User: The target is a TonB-dependent receptor plug domain-containing protein from Prolixibacteraceae: MAANKESKPENTSTNTTAPTQLSGEVIDKNTNETLVGVKVTIDGTDKVAYTDFDGKYRFDNLKPGKYKLTASYISYENSTVENILLTPKANEVDFSLKNSN

The starting binder is a nanobody: QVQLVESGGGLVQAGGSLRLSCAASGFTFSLRTMAWFRRAPGKEREFVAAIRLSNGALFYTDSVKGRFTISRDHAKNTVSLQMNSLRPEDTAVYYCAANLLGYLTDDAEAYDYWGQGTRVTVSA

Predicted complex (target, then binder):
Amino acid sequence: MAANKESKPENTSTNTTAPTQLSGEVIDKNTNETLVGVKVTIDGTDKVAYTDFDGKYRFDNLKPGKYKLTASYISYENSTVENILLTPKANEVDFSLKNSN
Amino acid sequence: QVQLVESGGGLVQAGGSLRLSCAASGFTFSLRTMAWFRRAPGKEREFVAAIRLSNGALFYTDSVKGRFTISRDHAKNTVSLQMNSLRPEDTAVYYCAANLLGYLTDDAEAYDYWGQGTRVTVSA
């Protein structure tokens, strides 16, 4: 993976709850190929993002804090990541999805 | 395979300082986040601090903020924990941990690789 890759310039305010960005990549666990159109949901909110042609998703304007994300894709097991600590710096969470049995 | 080896533990008086190091070897190109955890006698393992290797984003547990500093040497694949103003309650075995997914987390179950630990004893 190329080091220090960001999808957008960091765009945080100077206050104590400055908004932040969360992005990531979704791949097939076995093939390592990127998955397009994966639904990524921030649990407990109405926020949803879908992976693009590069298998990447992004959420903007999040408050720093602890988050739970779920990635869903047809024919794959759902993957949930809990206890994500978001900081004012840009944040990255990647998923590796397992094909359903 | 990734191996993590901690060093720098020892005996120190309260108010003193120690610097811990964690060296990563093996297939280290995939490591994204490194963290320190600790286990005091008779207690569960608890989160201390974490750093994202790509951009240096940091997180500290409340009890160590302002006293401990996590840092990395990108060229050497090492992470350090500078521990200042040590207290007897900081006495523990300190463990280095790492994961491949790149997010910061205080959940020990999210870390795939663990060192053997280095003992820190802070005397009154």

Where do they meet?

Advisor: All structures and binding effects here are computed, not measured. Numbering runs sequentially along each chain, without an antibody scheme. The site centres on target residues V81 to D94, a stretch of strands and loops, plus nearby K66. The binder's CDR3 lies against the strands, while CDR2 reaches the target loop around K89 and A90.

User: Binder L104 rests against target L85, and their backbones share a hydrogen bond. Should L104S be considered a gain-of-binding variant?

Advisor: No, it is predicted to lose binding heavily, with no reliable pose. Serine could keep the backbone bond, so the missing nonpolar bulk probably matters.

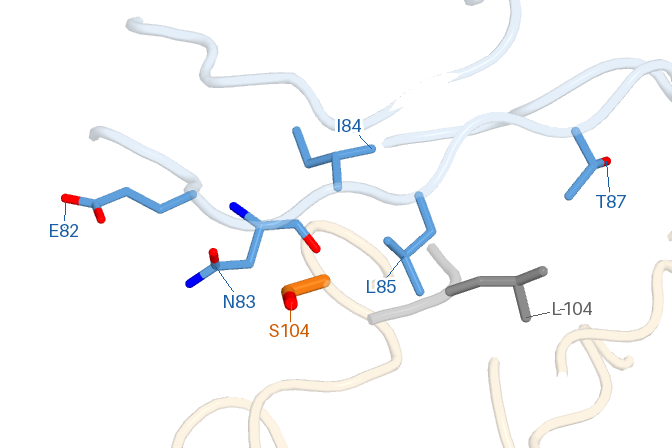
L104S overlaid on the parent pose near target I84, L85 and T87, with the old side chain gray, the new one orange and the target blue. Here and below, any dashes link polar atoms that lie close in one sampled model; the text counts only contacts that most of the models share.

User: Does L104Y, at that same contact with target L85, weaken or strengthen the association?

Advisor: It greatly weakens the predicted association, and no convincing complex forms. Since small serine and large tyrosine both fail, leucine's aliphatic shape seems important.

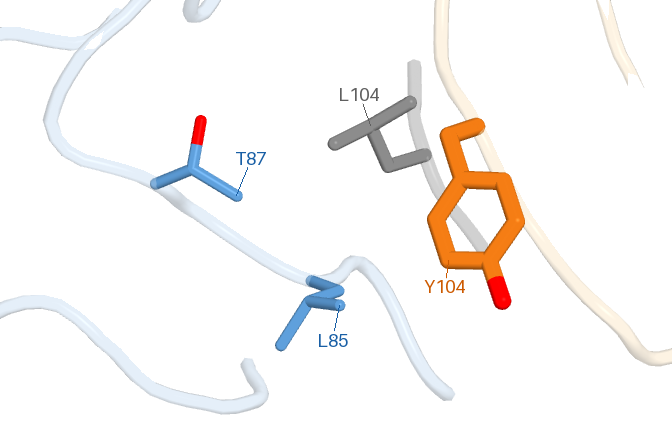
L104Y beside target L85 and T87.

User: Binder R32, in CDR1, has no consistent target contact. Does R32Y bind more tightly than the parent sequence?

Advisor: No; predicted binding is far weaker, with no dependable pose. The starting contacts do not explain this.

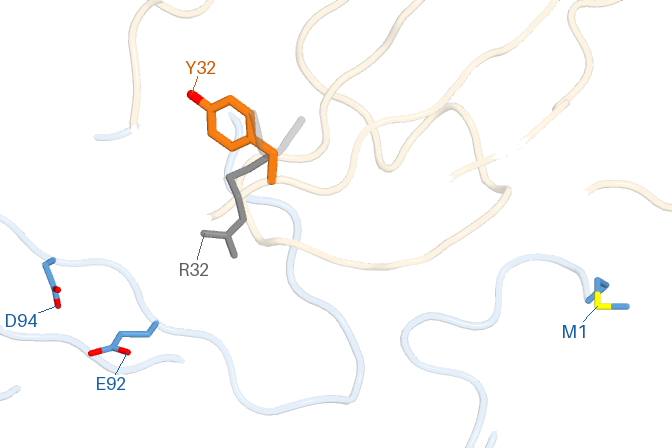
R32Y with target M1, E92 and D94.

User: Binder N55 hydrogen-bonds to the backbone of target A90, and through its own backbone to target K89. Does binding survive N55W intact?

Advisor: No, it weakens sharply in the prediction, leaving the placement uncertain. Tryptophan probably cannot reproduce the small amide's fit against this loop.

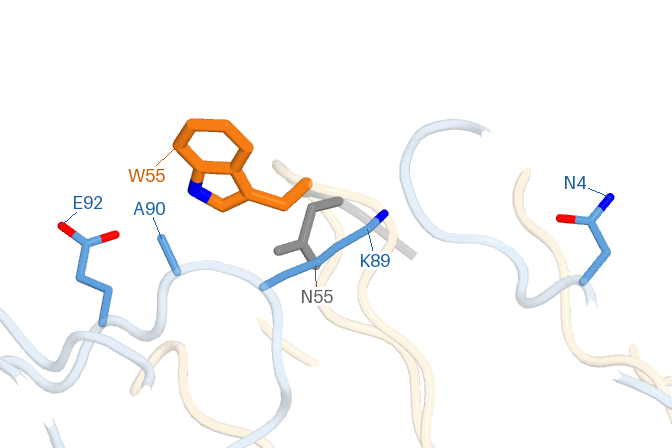
N55W near target K89, A90 and E92.

User: Binder D106 forms a salt bridge with target K66. Is D106P a gain-of-binding variant?

Advisor: No, a large loss is predicted, without a credible pose. Proline removes the charge and may also distort CDR3.

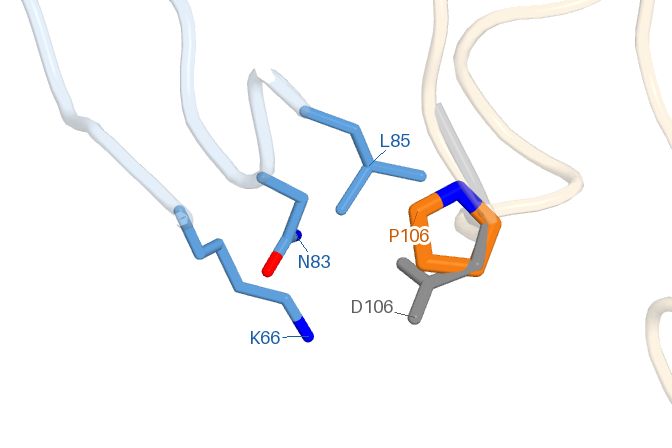
D106P overlaid on the parent pose near target K66, N83 and L85.

User: Binder A57 sits against target K89. Does A57G weaken or strengthen the association?

Advisor: It greatly strengthens the predicted association. Glycine only grazes target T87 and K89, but binder D106 and framework F47 now meet target L85. Losing the methyl group, or gaining backbone freedom, may let the binder settle closer. A57G joins the parent sequence.

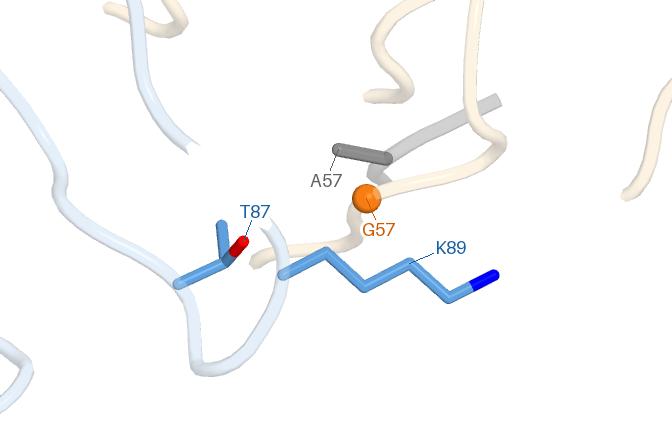
A57G beside target T87 and K89.

User: In this parent, binder R52 hydrogen-bonds to the target's A90 backbone and forms a salt bridge with its E92. Does R52I bind more tightly?

Advisor: Yes, tighter binding is predicted, and R52I is carried forward. Isoleucine just brushes target T87, A90 and N91. Target E92 gains a backbone-to-backbone bond with binder G102 and contact with binder Y103, although binder L104 loses its packing against target L85. Removing the long arginine may give CDR3 better access to the strand.

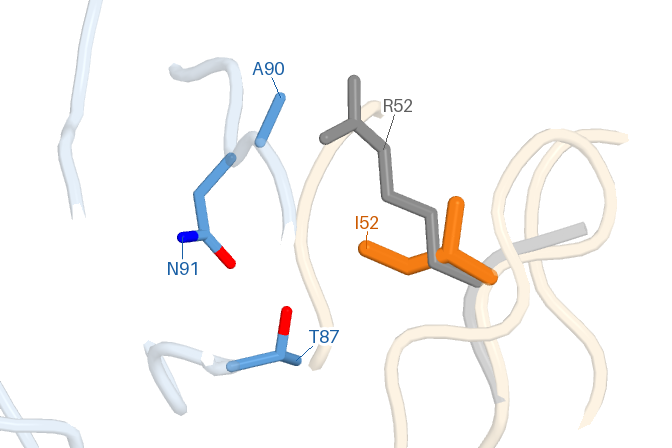
R52I near target T87, A90 and N91, with the old binder overlaid on the new pose.

User: Binder F59 lies against target G65 and L85. Does binding survive F59R intact?

Advisor: No, modelled binding falls steeply, and no reliable pose emerges. A charged side chain probably suits this nonpolar patch poorly.

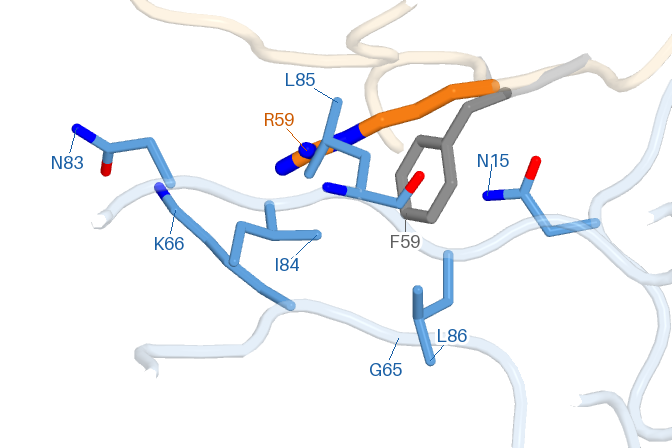
F59R overlaid on the parent pose near target G65, K66 and L85.

User: Binder N55 touches and hydrogen-bonds to target K89, and bonds to the target's A90 backbone. Should N55Y be considered a gain-of-binding variant?

Advisor: No, it is expected to lose much of its binding. Tyrosine still bonds to target A90, but the binder shifts and that position loses target K89. Also lost are a salt bridge from binder R32 to target E92, and the packing of binder F47 and F59 against target L85 and G65, respectively. As with tryptophan, bulk is the likely problem.

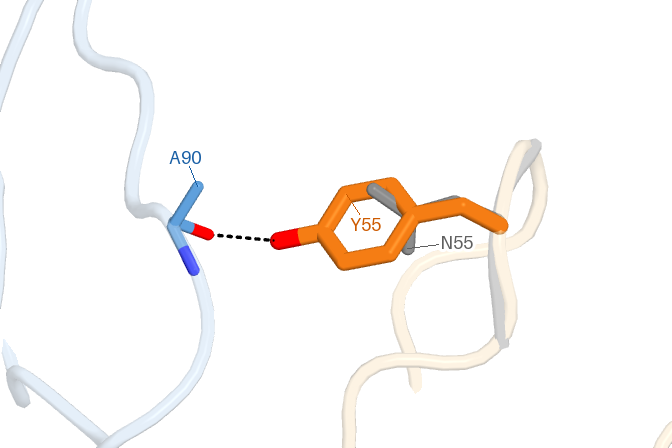
N55Y beside target A90, with the old binder overlaid on the new pose.

User: Binder G102 shares a backbone hydrogen bond with target E92. Does G102K weaken or strengthen the association?

Advisor: It strengthens the computed association. In place of that bond, lysine lies along target E92 and forms salt bridges with both E92 and D94, so charge complementarity probably drives the gain. Binder L104 regains its packing against target L85, and binder D106 presses against target K66, while binder R32 and Y103 give up their contacts with target E92. The parent sequence now carries R52I+A57G+G102K.

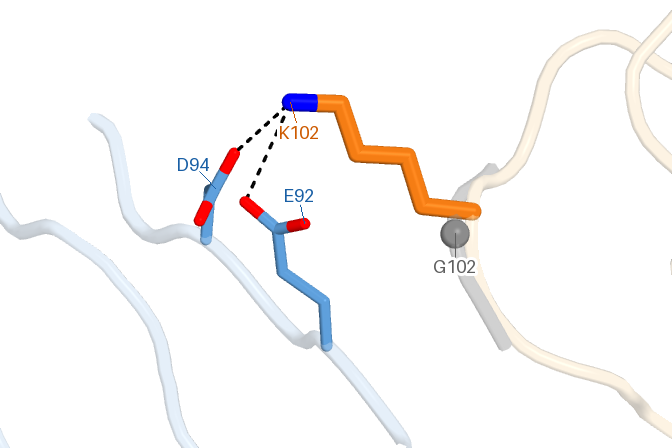
G102K with target E92 and D94.

User: Binder Y103 nestles against target V81, I84 and V93. Does Y103F bind more tightly than the parent sequence?

Advisor: No; predicted binding is much weaker, with no trustworthy pose. Only the hydroxyl is removed, and these nonpolar contacts do not explain its importance.

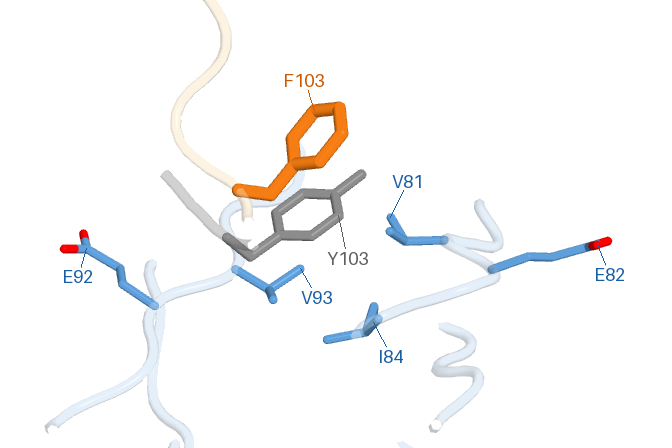
Y103F overlaid on the parent pose near target V81, I84 and V93.

User: Binder L58 skims target N15, T87 and P88. Does binding survive L58T intact?

Advisor: Yes, predicted binding is about the same. Threonine still brushes target T87 and P88, though the pose moves and binder D106 loses its packing against target K66. The position appears peripheral, and the parent keeps leucine.

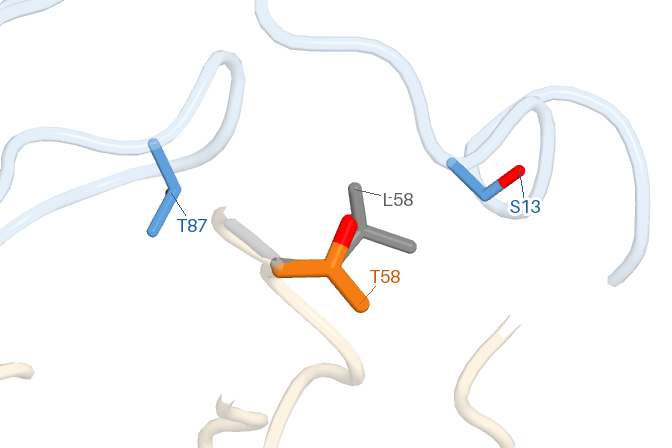
L58T near target S13 and T87.

User: Binder T105 hydrogen-bonds to the backbone of target N83. Is T105D a gain-of-binding variant?

Advisor: No, the predicted loss is large. Aspartate makes no lasting contact, the binder moves, and its D106 stops packing against target K66. Threonine's hydroxyl may donate a hydrogen bond that a carboxylate cannot.

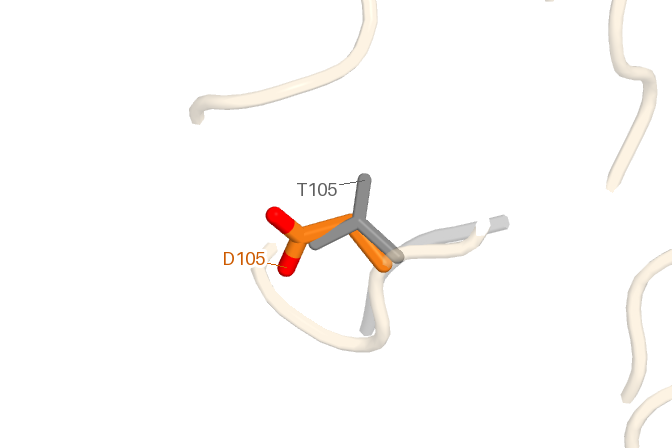
T105D, with the old binder overlaid on the new pose.

User: Binder G57 lightly contacts target T87 and K89. Does G57N weaken or strengthen the association?

Advisor: It weakens the modelled association severely. In a shifted pose, asparagine meets target K89 and bonds to the target's A90 backbone, while binder N55 loses that bond and binder L104 loses contact with target T87. The new amide seems to compete with binder N55.

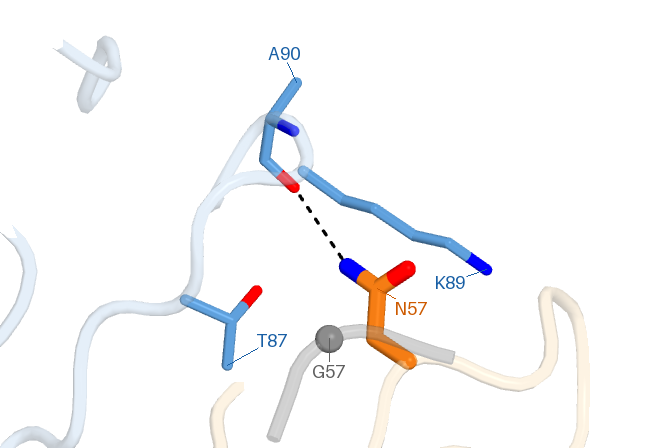
G57N with target T87, K89 and A90.

User: Binder T33, in CDR1, makes no regular target contact. Does T33S bind more tightly than the parent sequence?

Advisor: No, predicted binding is essentially unchanged. Serine also lacks a steady contact, which probably explains the tolerance, although packing between binder D106 and target K66 is lost. The parent retains threonine.

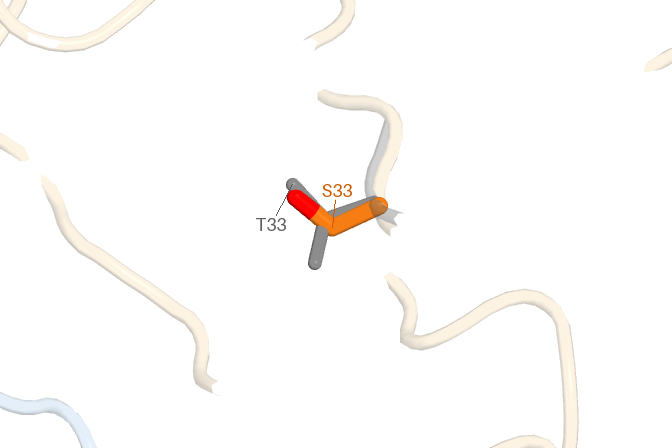
T33S in the binder.

User: Does binding survive T105F intact, where binder threonine bonds to the target's N83 backbone?

Advisor: No, it is predicted to weaken drastically, with no well-defined pose. Like aspartate, phenylalanine lacks the hydroxyl, and its ring may also crowd the site.

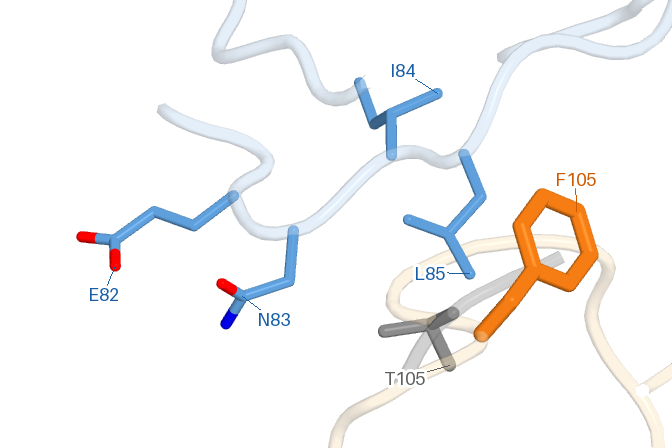
T105F overlaid on the parent pose near target E82, N83, I84 and L85.

User: Should G57Q, replacing the binder glycine that grazes target T87 and K89, be considered a gain-of-binding variant?

Advisor: No, computed binding drops sharply. Glutamine bonds to target T87 and the A90 backbone, but the pose changes. Binder N55 loses both hydrogen bonds, and binder F47 leaves target L85. With alanine and asparagine also trailing glycine, a side chain here seems to obstruct the fit.

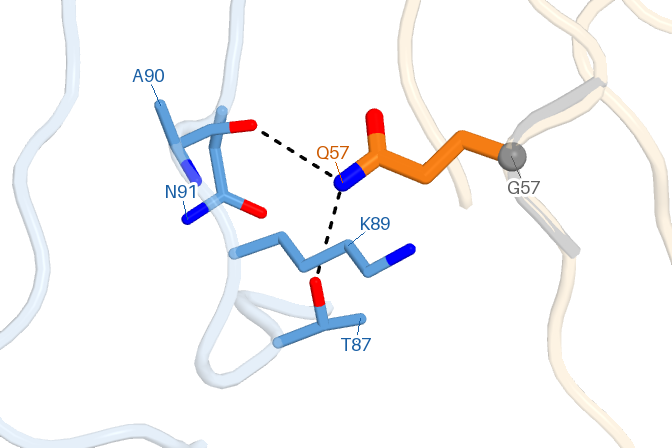
G57Q near target T87, K89 and A90, with the old binder overlaid on the new pose.

User: Binder F59 covers target G65 and L85. Does F59P weaken or strengthen the association?

Advisor: It greatly weakens the expected association. Proline holds no steady contact, and the binder repositions, bringing its Y60 onto target L85. Binder N55 loses both hydrogen bonds, and binder D106 its packing against target K66. Together with F59R, this suggests the aromatic ring helps seat CDR2.

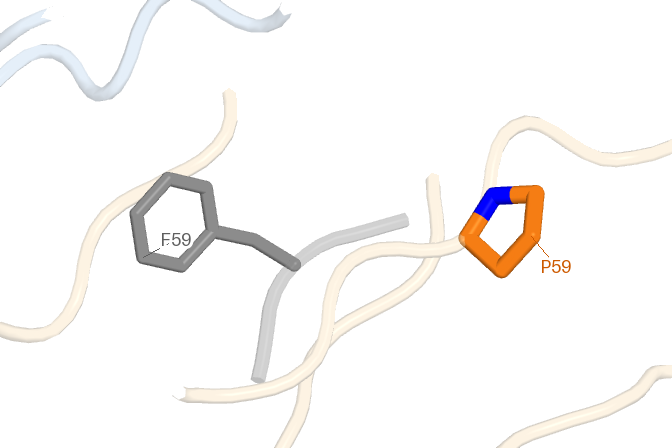
F59P, with the old binder overlaid on the new pose.

User: Which variant ranks highest overall?

Advisor: R52I+A57G+G102K, which has a confidently modelled interface and is predicted to bind far better than the start: QVQLVESGGGLVQAGGSLRLSCAASGFTFSLRTMAWFRRAPGKEREFVAAIILSNGGLFYTDSVKGRFTISRDHAKNTVSLQMNSLRPEDTAVYYCAANLLKYLTDDAEAYDYWGQGTRVTVSA

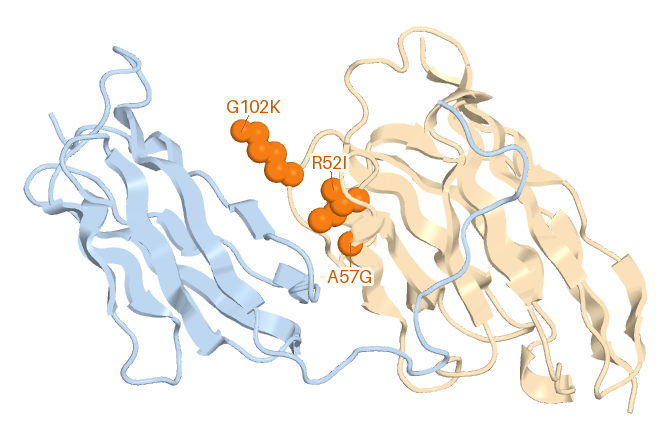
The final complex, with the target pale blue, the binder pale orange and the substitutions R52I+A57G+G102K as orange spheres.

User: What does this target want from a binder?

Advisor: In the binder's CDR3, the predictions favor lysine at 102 facing acidic target E92 and D94, tyrosine at 103 over target V81, I84 and V93, and leucine at 104 pairing backbones with target L85. Threonine at 105 bonds to the target's N83 backbone, and aspartate at 106 complements its K66.

Elsewhere, they favor aromatic packing on target L85 from binder F59, joined by the untested F47. Beside the target's K89 and A90, they prefer a compact CDR2, with isoleucine over arginine at 52, asparagine at 55 and glycine at 57. Binder T33S and L58T are tolerated without benefit.

The predictions disfavor large rings at binder 55, side chains at 57, arginine or proline at 59, serine or tyrosine at 104, proline at 106, and loss of the hydroxyl at 103 or 105. R32Y also fares poorly in the starting binder. A new hydrogen bond is not expected to help when it displaces those already holding the target loop.